Minibinder designs against a Verrucomicrobiota pathogenicity locus protein

A helical tyrosine marks this site, which also offers leucine, methionine and valine side chains, lysine-bearing loops and a stretch of accessible backbone. The target is a Verrucomicrobiota protein annotated as a pathogenicity locus, possibly a single domain of it, and the binder is a 67-residue helical miniprotein. All structures and binding outcomes here are computed predictions, and none has been measured.

Target sequence: MAVLKREKKTDYAALSSSFMRIPQMKVDVARCLLDIGLTQVYQLEGRAPDSLLAEIKARKDNVREDVIAYLRMAVYFAENQPPDVRKLYPTEWM

Starting binder: MSEKMRRARAFIREEPGMTANQLVQLFVHEMLEPPTPEDRAFIRETVRAAGIDPEAFFRRLEEEAAQ

Structure prediction before any mutation:
């Protein structure tokens, strides 16, 4: 069954999510957050990034190694308003 | 204008107040090949209308596309 060799369609729902308002956030990470039942940035307050990653890995195979950096950055963003803009890069959270 | 740019245009019309990050991710996902001069003109006018510096936007777009 070689049915689906087509490239991935743009995930407009994830692109429209509030998670995409986080600077440098990627659509596939926003999709991961939606898939574990989160819909709003404020819901990241008080969450442990490693716990979020575990929930994502429970639902998905082949999770990118750098997703944890995005989760750390996203939790920081949710907990620190206004954020220090120098911290809004995933490479700061590897 | 490519078909993917037409889809991007239609989506932008339905989503007011898109951020620079959303626009970067939209254009990275819709472009399978380097943008034509026409696509670049559309992108430039779109980001300028949103109050975003087009040159800074293109630098970020190229960085994202290289990943």
């Amino acid at each position: 069954m070689a049915v689906l060799k087509r490239e991935k369609k743009t995930d407009y729902a994830a692109l429209s999510s509030s998670f995409m308002r986080i600077p440098q956030m990627k659509v596939d990470v926003a999709r991961c957050l939606l898939d574990i039942g989160l819909t709003q940035v404020y819901q990241l307050e008080g969450r442990a990034p490693d716990s979020l990653l575990a929930e994502i890995k429970a639902r998905k195979d082949n999770v990118r190694e750098d997703v944890i950096a995005y989760l750390r950055m996203a939790v920081y963003f949710a907990e620190n308003q206004p954020p220090d803009v120098r911290k809004l890069y995933p490479t700061e959270w590897m | 204008m490519s078909e993917k740019m037409r889809r991007a245009r239609a989506f932008i019309r339905e989503e007011p107040g898109m951020t620079a990050n959303q626009l970067v991710q939209l254009f990275v996902h819709e472009m399978l090949e380097p943008p034509t001069p026409e696509d670049r003109a559309f992108i430039r006018e779109t980001v300028r209308a949103a109050g975003i510096d087009p040159e800074a936007f293109f630098r970020r777009l190229e960085e994202e596309a290289a990943q």

At the start, binder Phe11 in helix 1 and Leu26 in helix 2 rest against target Tyr12 and Leu15. Also in helix 2, Glu30 hydrogen-bonds to target Thr10 and Tyr12, while Asn21 and Gln22 bond to the target's backbone. From helix 4, Glu64 forms a salt bridge with target Lys26. Every change is made in the binder, on the running best, which is initially this starting sequence.

1. Lys4→Arg with His29→Glu is likely a large improvement in predicted binding. In helix 2, His29 lies against target Thr10 and Val27, whereas Glu29 lies against Thr10 and Lys8. Arg4 in helix 1 brushes target Lys8, where the lysine had no lasting contact. An acid beside this basic loop is a plausible source of the gain, though the changes are not tested separately. Both are carried forward.

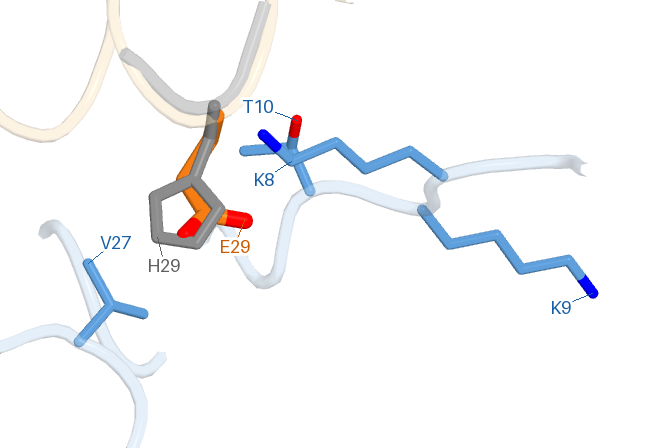
His29→Glu near target Lys8, Thr10 and Val27, with the old side chain gray, the new one orange and target residues blue. In every panel, a dashed line is a polar contact in that particular model; the description keeps to bonds found in a majority of the models.

2. Swap in Glu15→Gln and Glu63→Arg, and the design ends up a stronger binder in the prediction. Loop position 15 grazes target Ser16 either way, position 63 in helix 4 stays clear of the target, and binder Gln67 loses its hydrogen bond to target Lys26. The contacts do not explain the gain. Both changes join the running best.

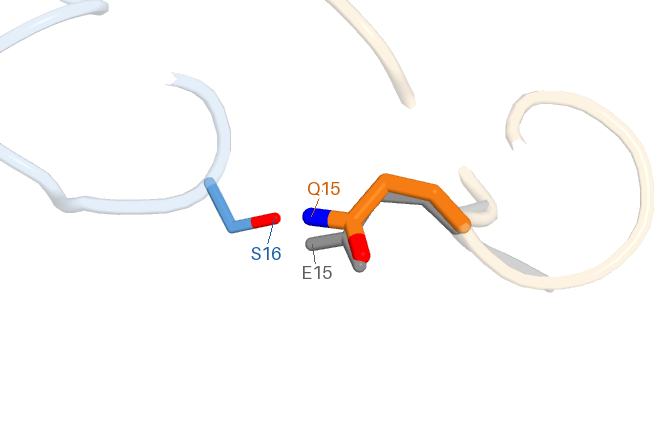
Glu15→Gln beside target Ser16.

3. With Glu29→Leu and Glu64→Leu, interaction with the target is predicted to be strongly disfavoured. In the running best, Glu29 now pairs with target Arg6, and Glu64 with target Lys26. Leu29 touches target Thr10 and Val27, while Leu64 finds no partner. Nonpolar contact apparently cannot repay the lost salt bridges, and the design is dropped.

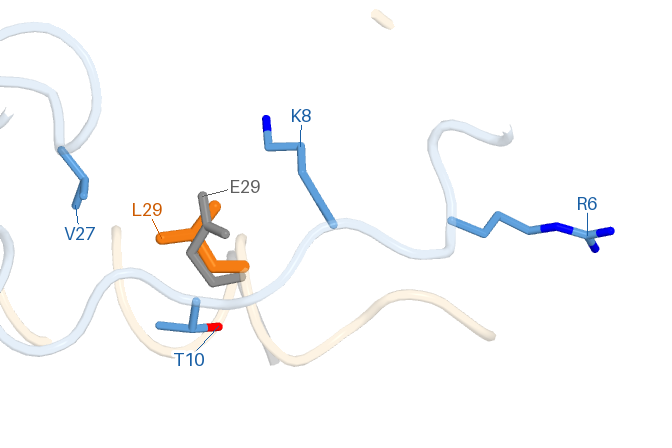
Glu29→Leu among target Arg6, Lys8, Thr10 and Val27.

4. Judged against the running best, Phe11→Leu, Leu32→Val and Pro34→Tyr confer greatly diminished predicted binding. Phe11 spans target Tyr12 and Leu15, but the smaller leucine reaches only Tyr12. In the loop after helix 2, Val32 and Tyr34 give up their predecessors' contacts at the target's N-terminus, around Ala2 and Leu4. Binder Gln25 also leaves target Val27. Thinner packing probably accounts for the loss, and none of these changes is kept.

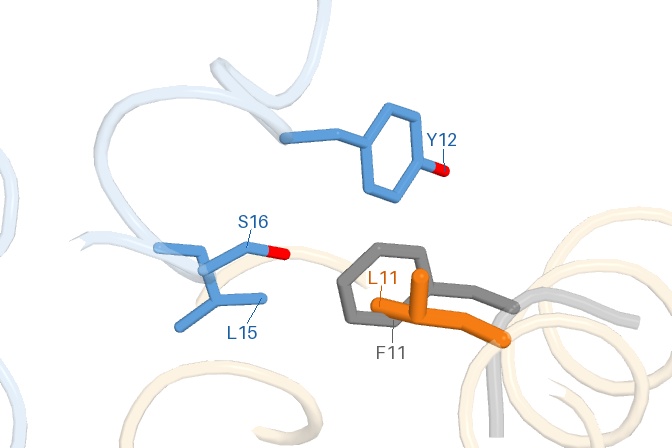
Phe11→Leu beside target Tyr12, Leu15 and Ser16.

5. My expectation is that Gln22→Lys with Leu32→Arg weakens binding sharply. Lys22 still lies against target Met20 but lacks the glutamine's hydrogen bond to the backbone of target Leu15. Arg32 leaves target Ala2 and Leu4 for Lys8, bringing like charges together. Either effect could outweigh a new contact between binder Gln25 and target Lys26. The running best stands.

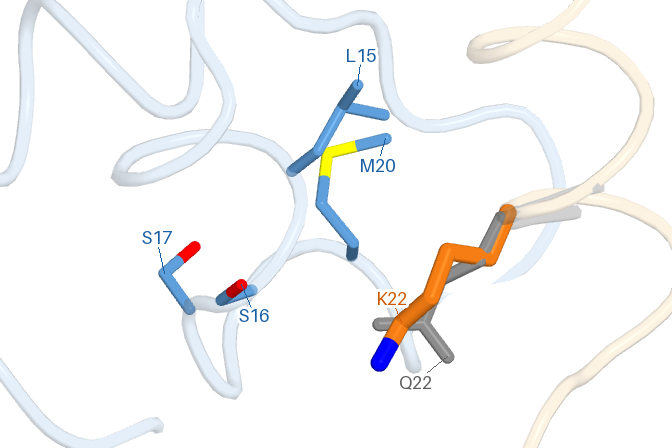
Gln22→Lys near target Leu15, Ser16, Ser17 and Met20.

6. In the computed comparison, Arg4→Lys with Glu33→Asp is predicted to weaken binding. Lys4 loses the arginine's contact with target Leu4, and loop residue Asp33 loses a backbone-to-backbone hydrogen bond with target Val3. Binder Glu29 gains a salt bridge to target Lys8, which seems not to make up for the looser hold on the N-terminus. Neither change is kept.

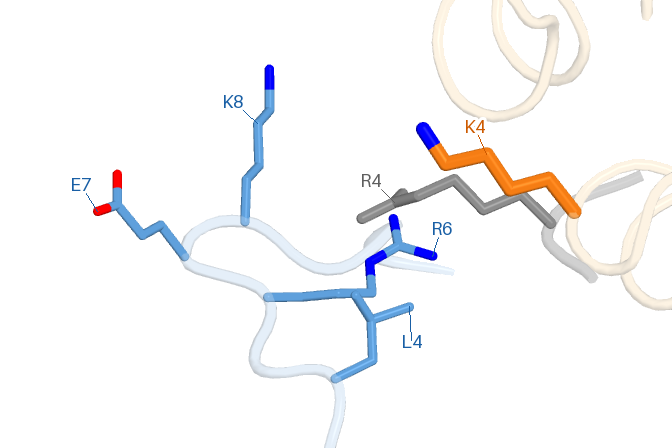
Arg4→Lys near target Leu4, Arg6, Glu7 and Lys8.

7. Glu29→Gln with Met31→Gly is likely a setback for binding. Gln29 has nearly the shape of glutamate and still meets target Thr10, but without the charge it forms no salt bridge to target Arg6. This suggests that charge matters here, although glycine at position 31, which is off the interface, may also loosen the binder's loop. The pair is set aside.

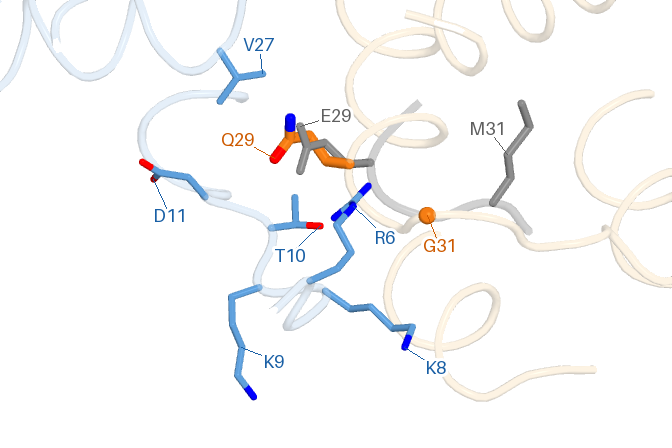
Glu29→Gln and Met31→Gly, with target Arg6, Lys8, Thr10 and Val27.

8. Swap in Gln25→Ser and Ala66→Ser, and the design is predicted to bind much like the running best. Gln25 in helix 2 rests on target Met20 and Val27, while the shorter serine only skims these and target Leu15 and Met25. Ser66 in helix 4 loses a faint contact with target Lys5. Full packing at position 25 appears dispensable in this setting, but the running best is retained.

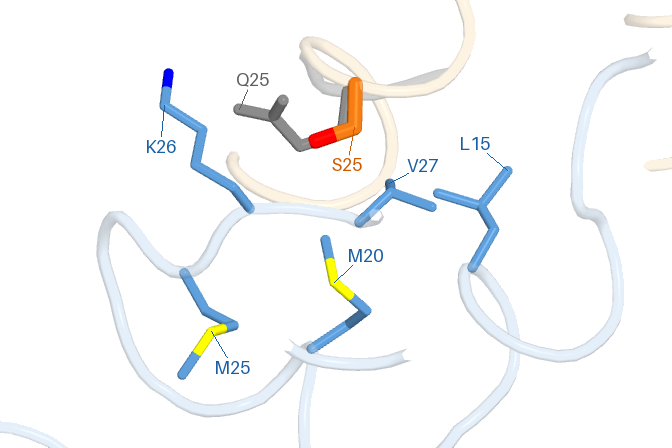
Gln25→Ser among target Leu15, Met20, Met25 and Val27.

9. With Thr19→Ser, Glu29→Asp and Met31→Leu, interaction with the target is predicted to be favoured. Asp29 keeps the contact with target Thr10 and moves the salt bridge from target Arg6 to Lys8. Loop residue Ser19 touches target Arg21 more lightly than threonine did, and Leu31 stays off the interface. Elsewhere, binder Arg4 gains a hydrogen bond to the backbone of target Lys8, the backbone of binder Gly17 bonds to target Arg21, and binder Gln22 settles against that arginine. The shorter side chains may allow a closer fit, though no single change can be credited. All three are carried forward.

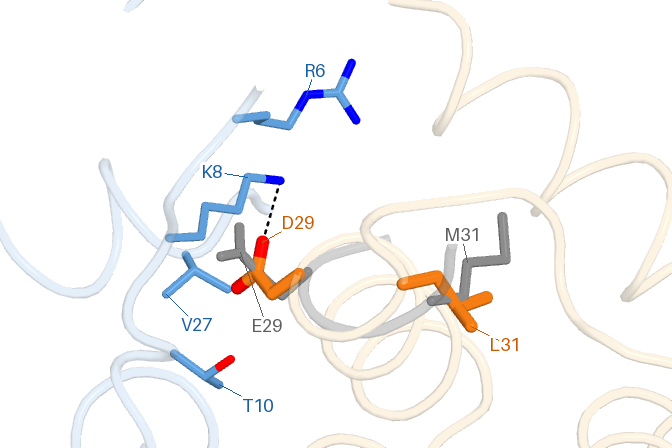
Glu29→Asp and Met31→Leu, with target Arg6, Lys8, Thr10 and Val27.

10. Judged against the running best, Ser19→Thr with Val28→Ala confers diminished predicted binding. Position 19 grazes target Met20 and Arg21 either way, and position 28 in helix 2 has no lasting target contact. Binder Gln22 loses its packing against target Arg21, while binder Arg7 and Leu26 gain contact with target Tyr12. A small shift in seating may be responsible, but the contacts do not settle it. Both changes are dropped.

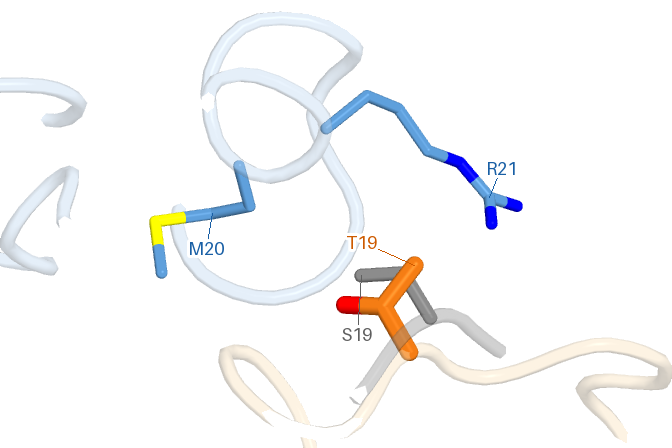
Ser19→Thr beside target Met20 and Arg21.

11. My expectation is that Asp29→Glu, Glu30→Asp and Arg60→Trp weaken binding considerably. Glu29 preserves the salt bridge to target Lys8, and position 60 in helix 4 still only brushes target Gln24. Asp30 keeps the hydrogen bond to target Thr10 but loses the one to Tyr12. The likeliest reading is that aspartate is too short to serve both hydroxyls. The running best is unchanged.

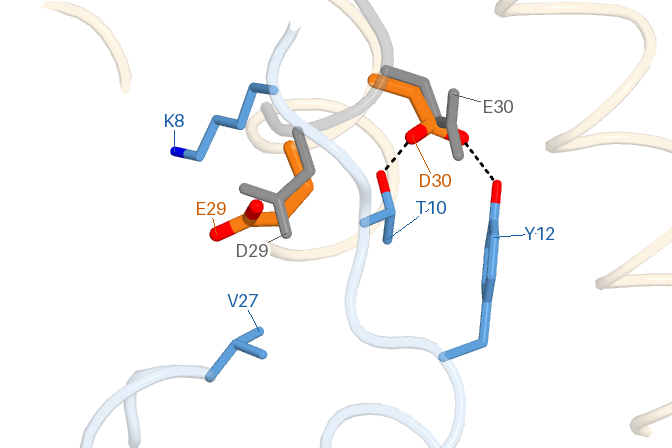
Asp29→Glu and Glu30→Asp, with target Lys8, Thr10, Tyr12 and Val27.

12. In the computed comparison, Glu30→Lys, Arg60→Phe and Glu64→Asp are predicted to weaken binding severely. The binder cannot be placed reliably, so its new contacts are unknown. Lysine cannot accept hydrogen bonds from target Thr10 and Tyr12 as Glu30 can, and it brings positive charge to an already basic region. That is a reasonable suspect among the three changes, none of which is kept.

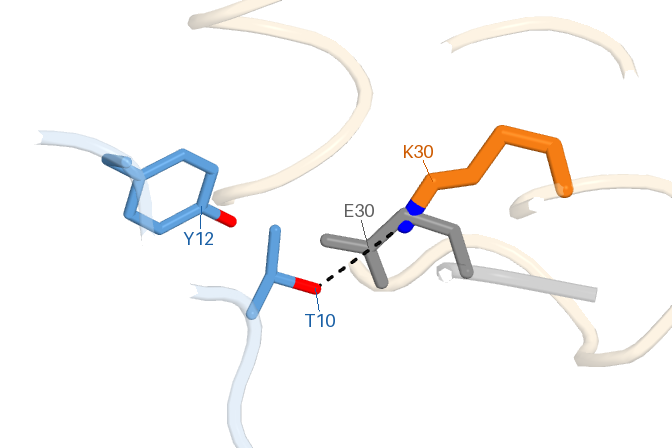
Glu30→Lys with target Thr10 and Tyr12.

13. Asn21→Val, Asp29→Trp and Glu64→Asp together are likely a major setback for binding. Again no dependable arrangement emerges. In the running best, Asn21 hydrogen-bonds to the backbone of target Met20, Ile22 and Met25, which a valine side chain cannot do. Tryptophan also removes the charge that pairs with target Lys8. Either loss could be decisive, and the design is discarded.

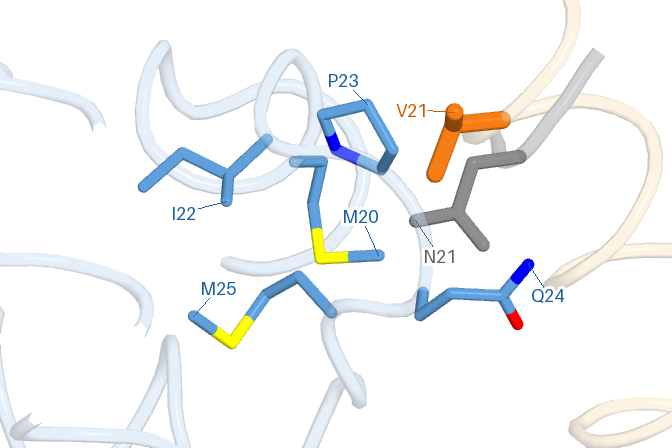
Asn21→Val with the target stretch from Met20 to Met25.

14. Swap in Arg7→Lys and Val28→Tyr, and the design ends up a much weaker binder in the prediction. Lys7 in helix 1 sits more firmly on target Tyr12 than the arginine does, and Tyr28 makes no lasting target contact. Binder Phe11 and Leu26 gain packing, but binder Arg4 and Asn21 lose their hydrogen bonds to the backbone of target Lys8 and Ile22, respectively. The bulky tyrosine may disturb the fit indirectly. Neither change is kept.

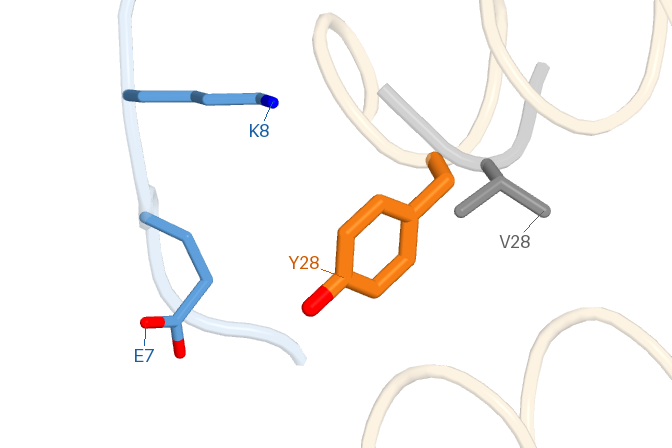
Val28→Tyr with target Glu7 and Lys8.

15. With Arg4→Tyr and Arg7→Lys, interaction with the target is predicted to be heavily disfavoured. Tyr4 loses the arginine's hydrogen bond to the backbone of target Lys8 and gains nothing, while position 7 merely grazes target Tyr12 before and after. Arginine's long, flexible donor seems suited to position 4, but Lys7 is shared with design 14 and may carry some of the cost. The running best stands.

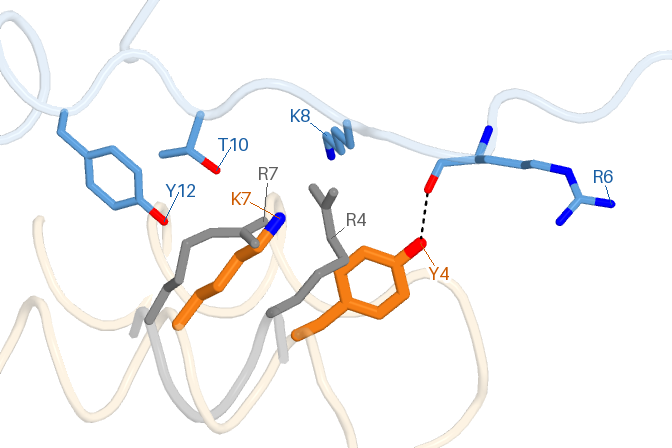
Arg4→Tyr and Arg7→Lys, with target Arg6, Lys8, Thr10 and Tyr12.

16. Judged against the running best, Arg7→Gln with Gln25→Thr confers diminished predicted binding. Gln7 still only skims target Tyr12. Thr25 keeps target Met20 but trades Val27 for Leu15. Several other contacts shift, and binder Asp29 loses both target Thr10 and its salt bridge to Lys8. Since serine is tolerated at position 25, threonine's branching or the change at position 7 is a likelier cause than shortness alone. The pair is dropped.

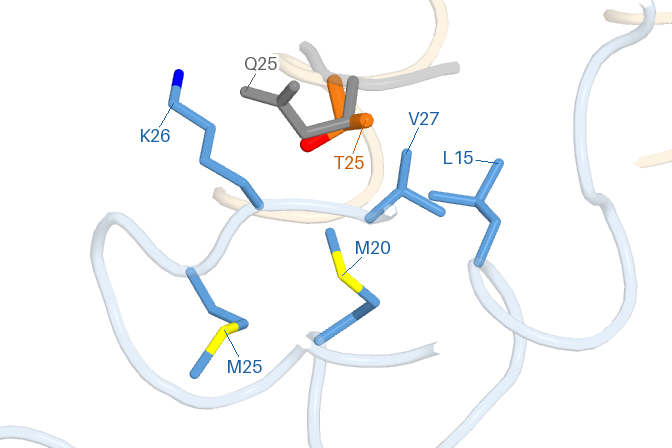
Gln25→Thr among target Leu15, Met20, Met25 and Val27.

17. My expectation is that Met18→Lys, Gln25→Ser and Leu32→Met weaken binding greatly. The complex is too uncertain for contacts to be read. Ser25 is tolerated in design 8, and Leu32 has no lasting target contact in the current running best. That leaves suspicion on loop position 18, where lysine replaces a nonpolar residue close to positively charged target Arg21. None of the changes is carried forward.

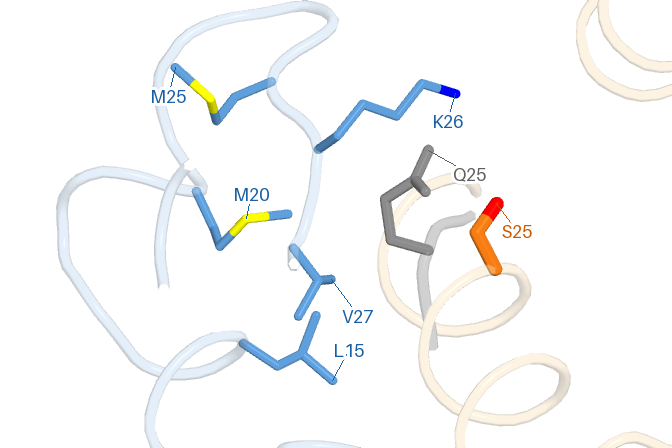
Gln25→Ser, laid onto the earlier design's pose, with target Leu15, Met20, Met25 and Val27.

18. In the computed comparison, Glu30→Asp, Leu31→Lys and Glu64→Asp are predicted to weaken binding substantially. Asp64 keeps the salt bridge to target Lys26, and Lys31 stays off the interface. Asp30 loses its bonds to both target Thr10 and Tyr12 and just brushes Arg6. Binder Arg4 and Asp29 also lose their polar links to target Lys8. As in design 11, shortening position 30 is the leading suspect, and the running best holds.

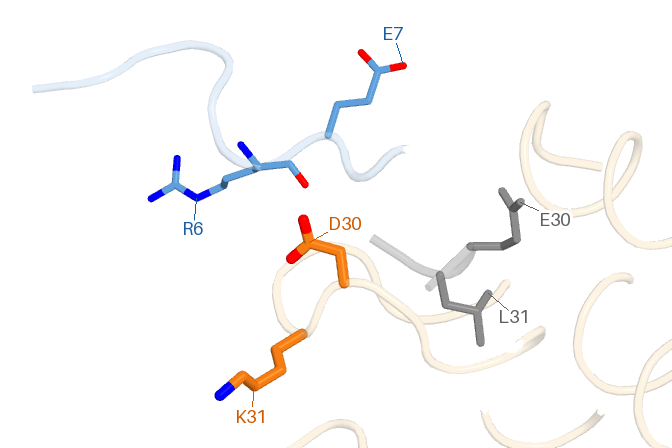
Glu30→Asp and Leu31→Lys, with the old binder laid onto the new pose, near target Arg6 and Glu7.

19. Gln22→Tyr with Gln25→Trp is likely a large setback for binding. No trustworthy placement is found. In the running best, Gln22 hydrogen-bonds to target Arg21 and the backbone of Leu15, and both glutamines lie against target Met20. Large aromatic rings probably crowd this space while removing the amide's bonds. The design is not kept.

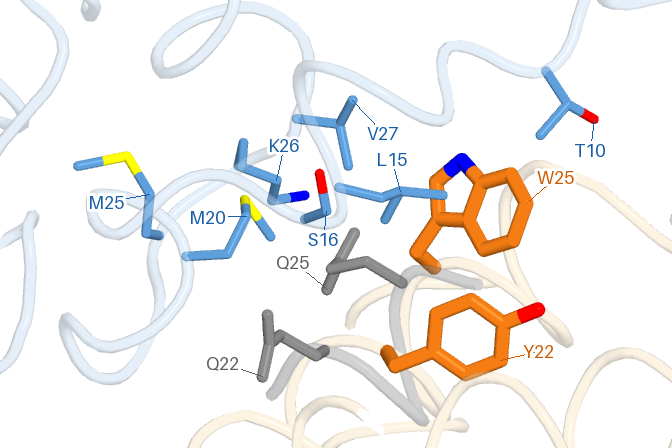
Gln22→Tyr and Gln25→Trp, with target Leu15, Ser16, Met20 and Val27.

The best design overall is design 9, which differs from the start by Lys4→Arg, Glu15→Gln, Thr19→Ser, His29→Asp, Met31→Leu and Glu63→Arg. It is predicted to bind far better than the starting binder, and its interface is modelled with confidence.

Final binder: MSERMRRARAFIREQPGMSANQLVQLFVDELLEPPTPEDRAFIRETVRAAGIDPEAFFRRLEREAAQ

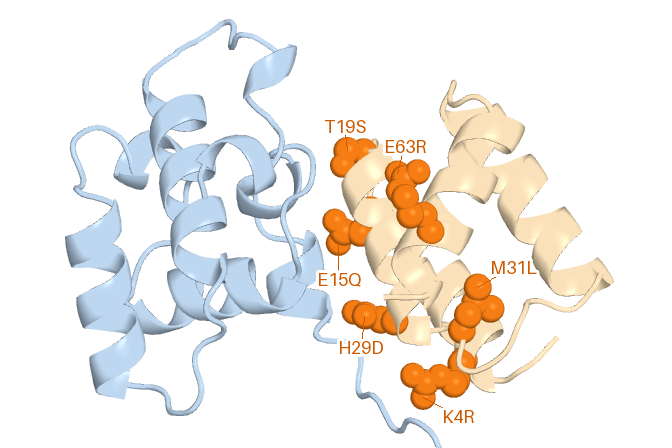
The whole final complex, with the target pale blue, the binder pale orange and the side chains that differ from the start as orange spheres.

The predictions favour a binder that covers a small nonpolar patch and surrounds it with well-placed polar groups. Binder Phe11 and Leu26 supply the cover over target Tyr12 and Leu15. Position 30 suits glutamate, which is long enough to reach both target Thr10 and Tyr12. Position 29 suits an acid facing target Lys8 or Arg6, with aspartate in the best design, and position 64 suits an acid facing target Lys26. Binder Asn21 and Gln22 offer amides to the target's backbone, and Arg4 reaches the backbone of target Lys8. Near target Arg21, the best design has the small residues Gly17 and Ser19, while position 25 accepts glutamine or serine.

The predictions argue against removing those acids, shortening Glu30 or Phe11, replacing Arg4 or Arg7, adding positive charge at positions 18, 22, 30 or 32, and putting bulky aromatics at positions 22, 25, 28 or 29. Every design combines several changes, so these preferences are inferences, best supported at positions 29 and 30, where the pattern recurs.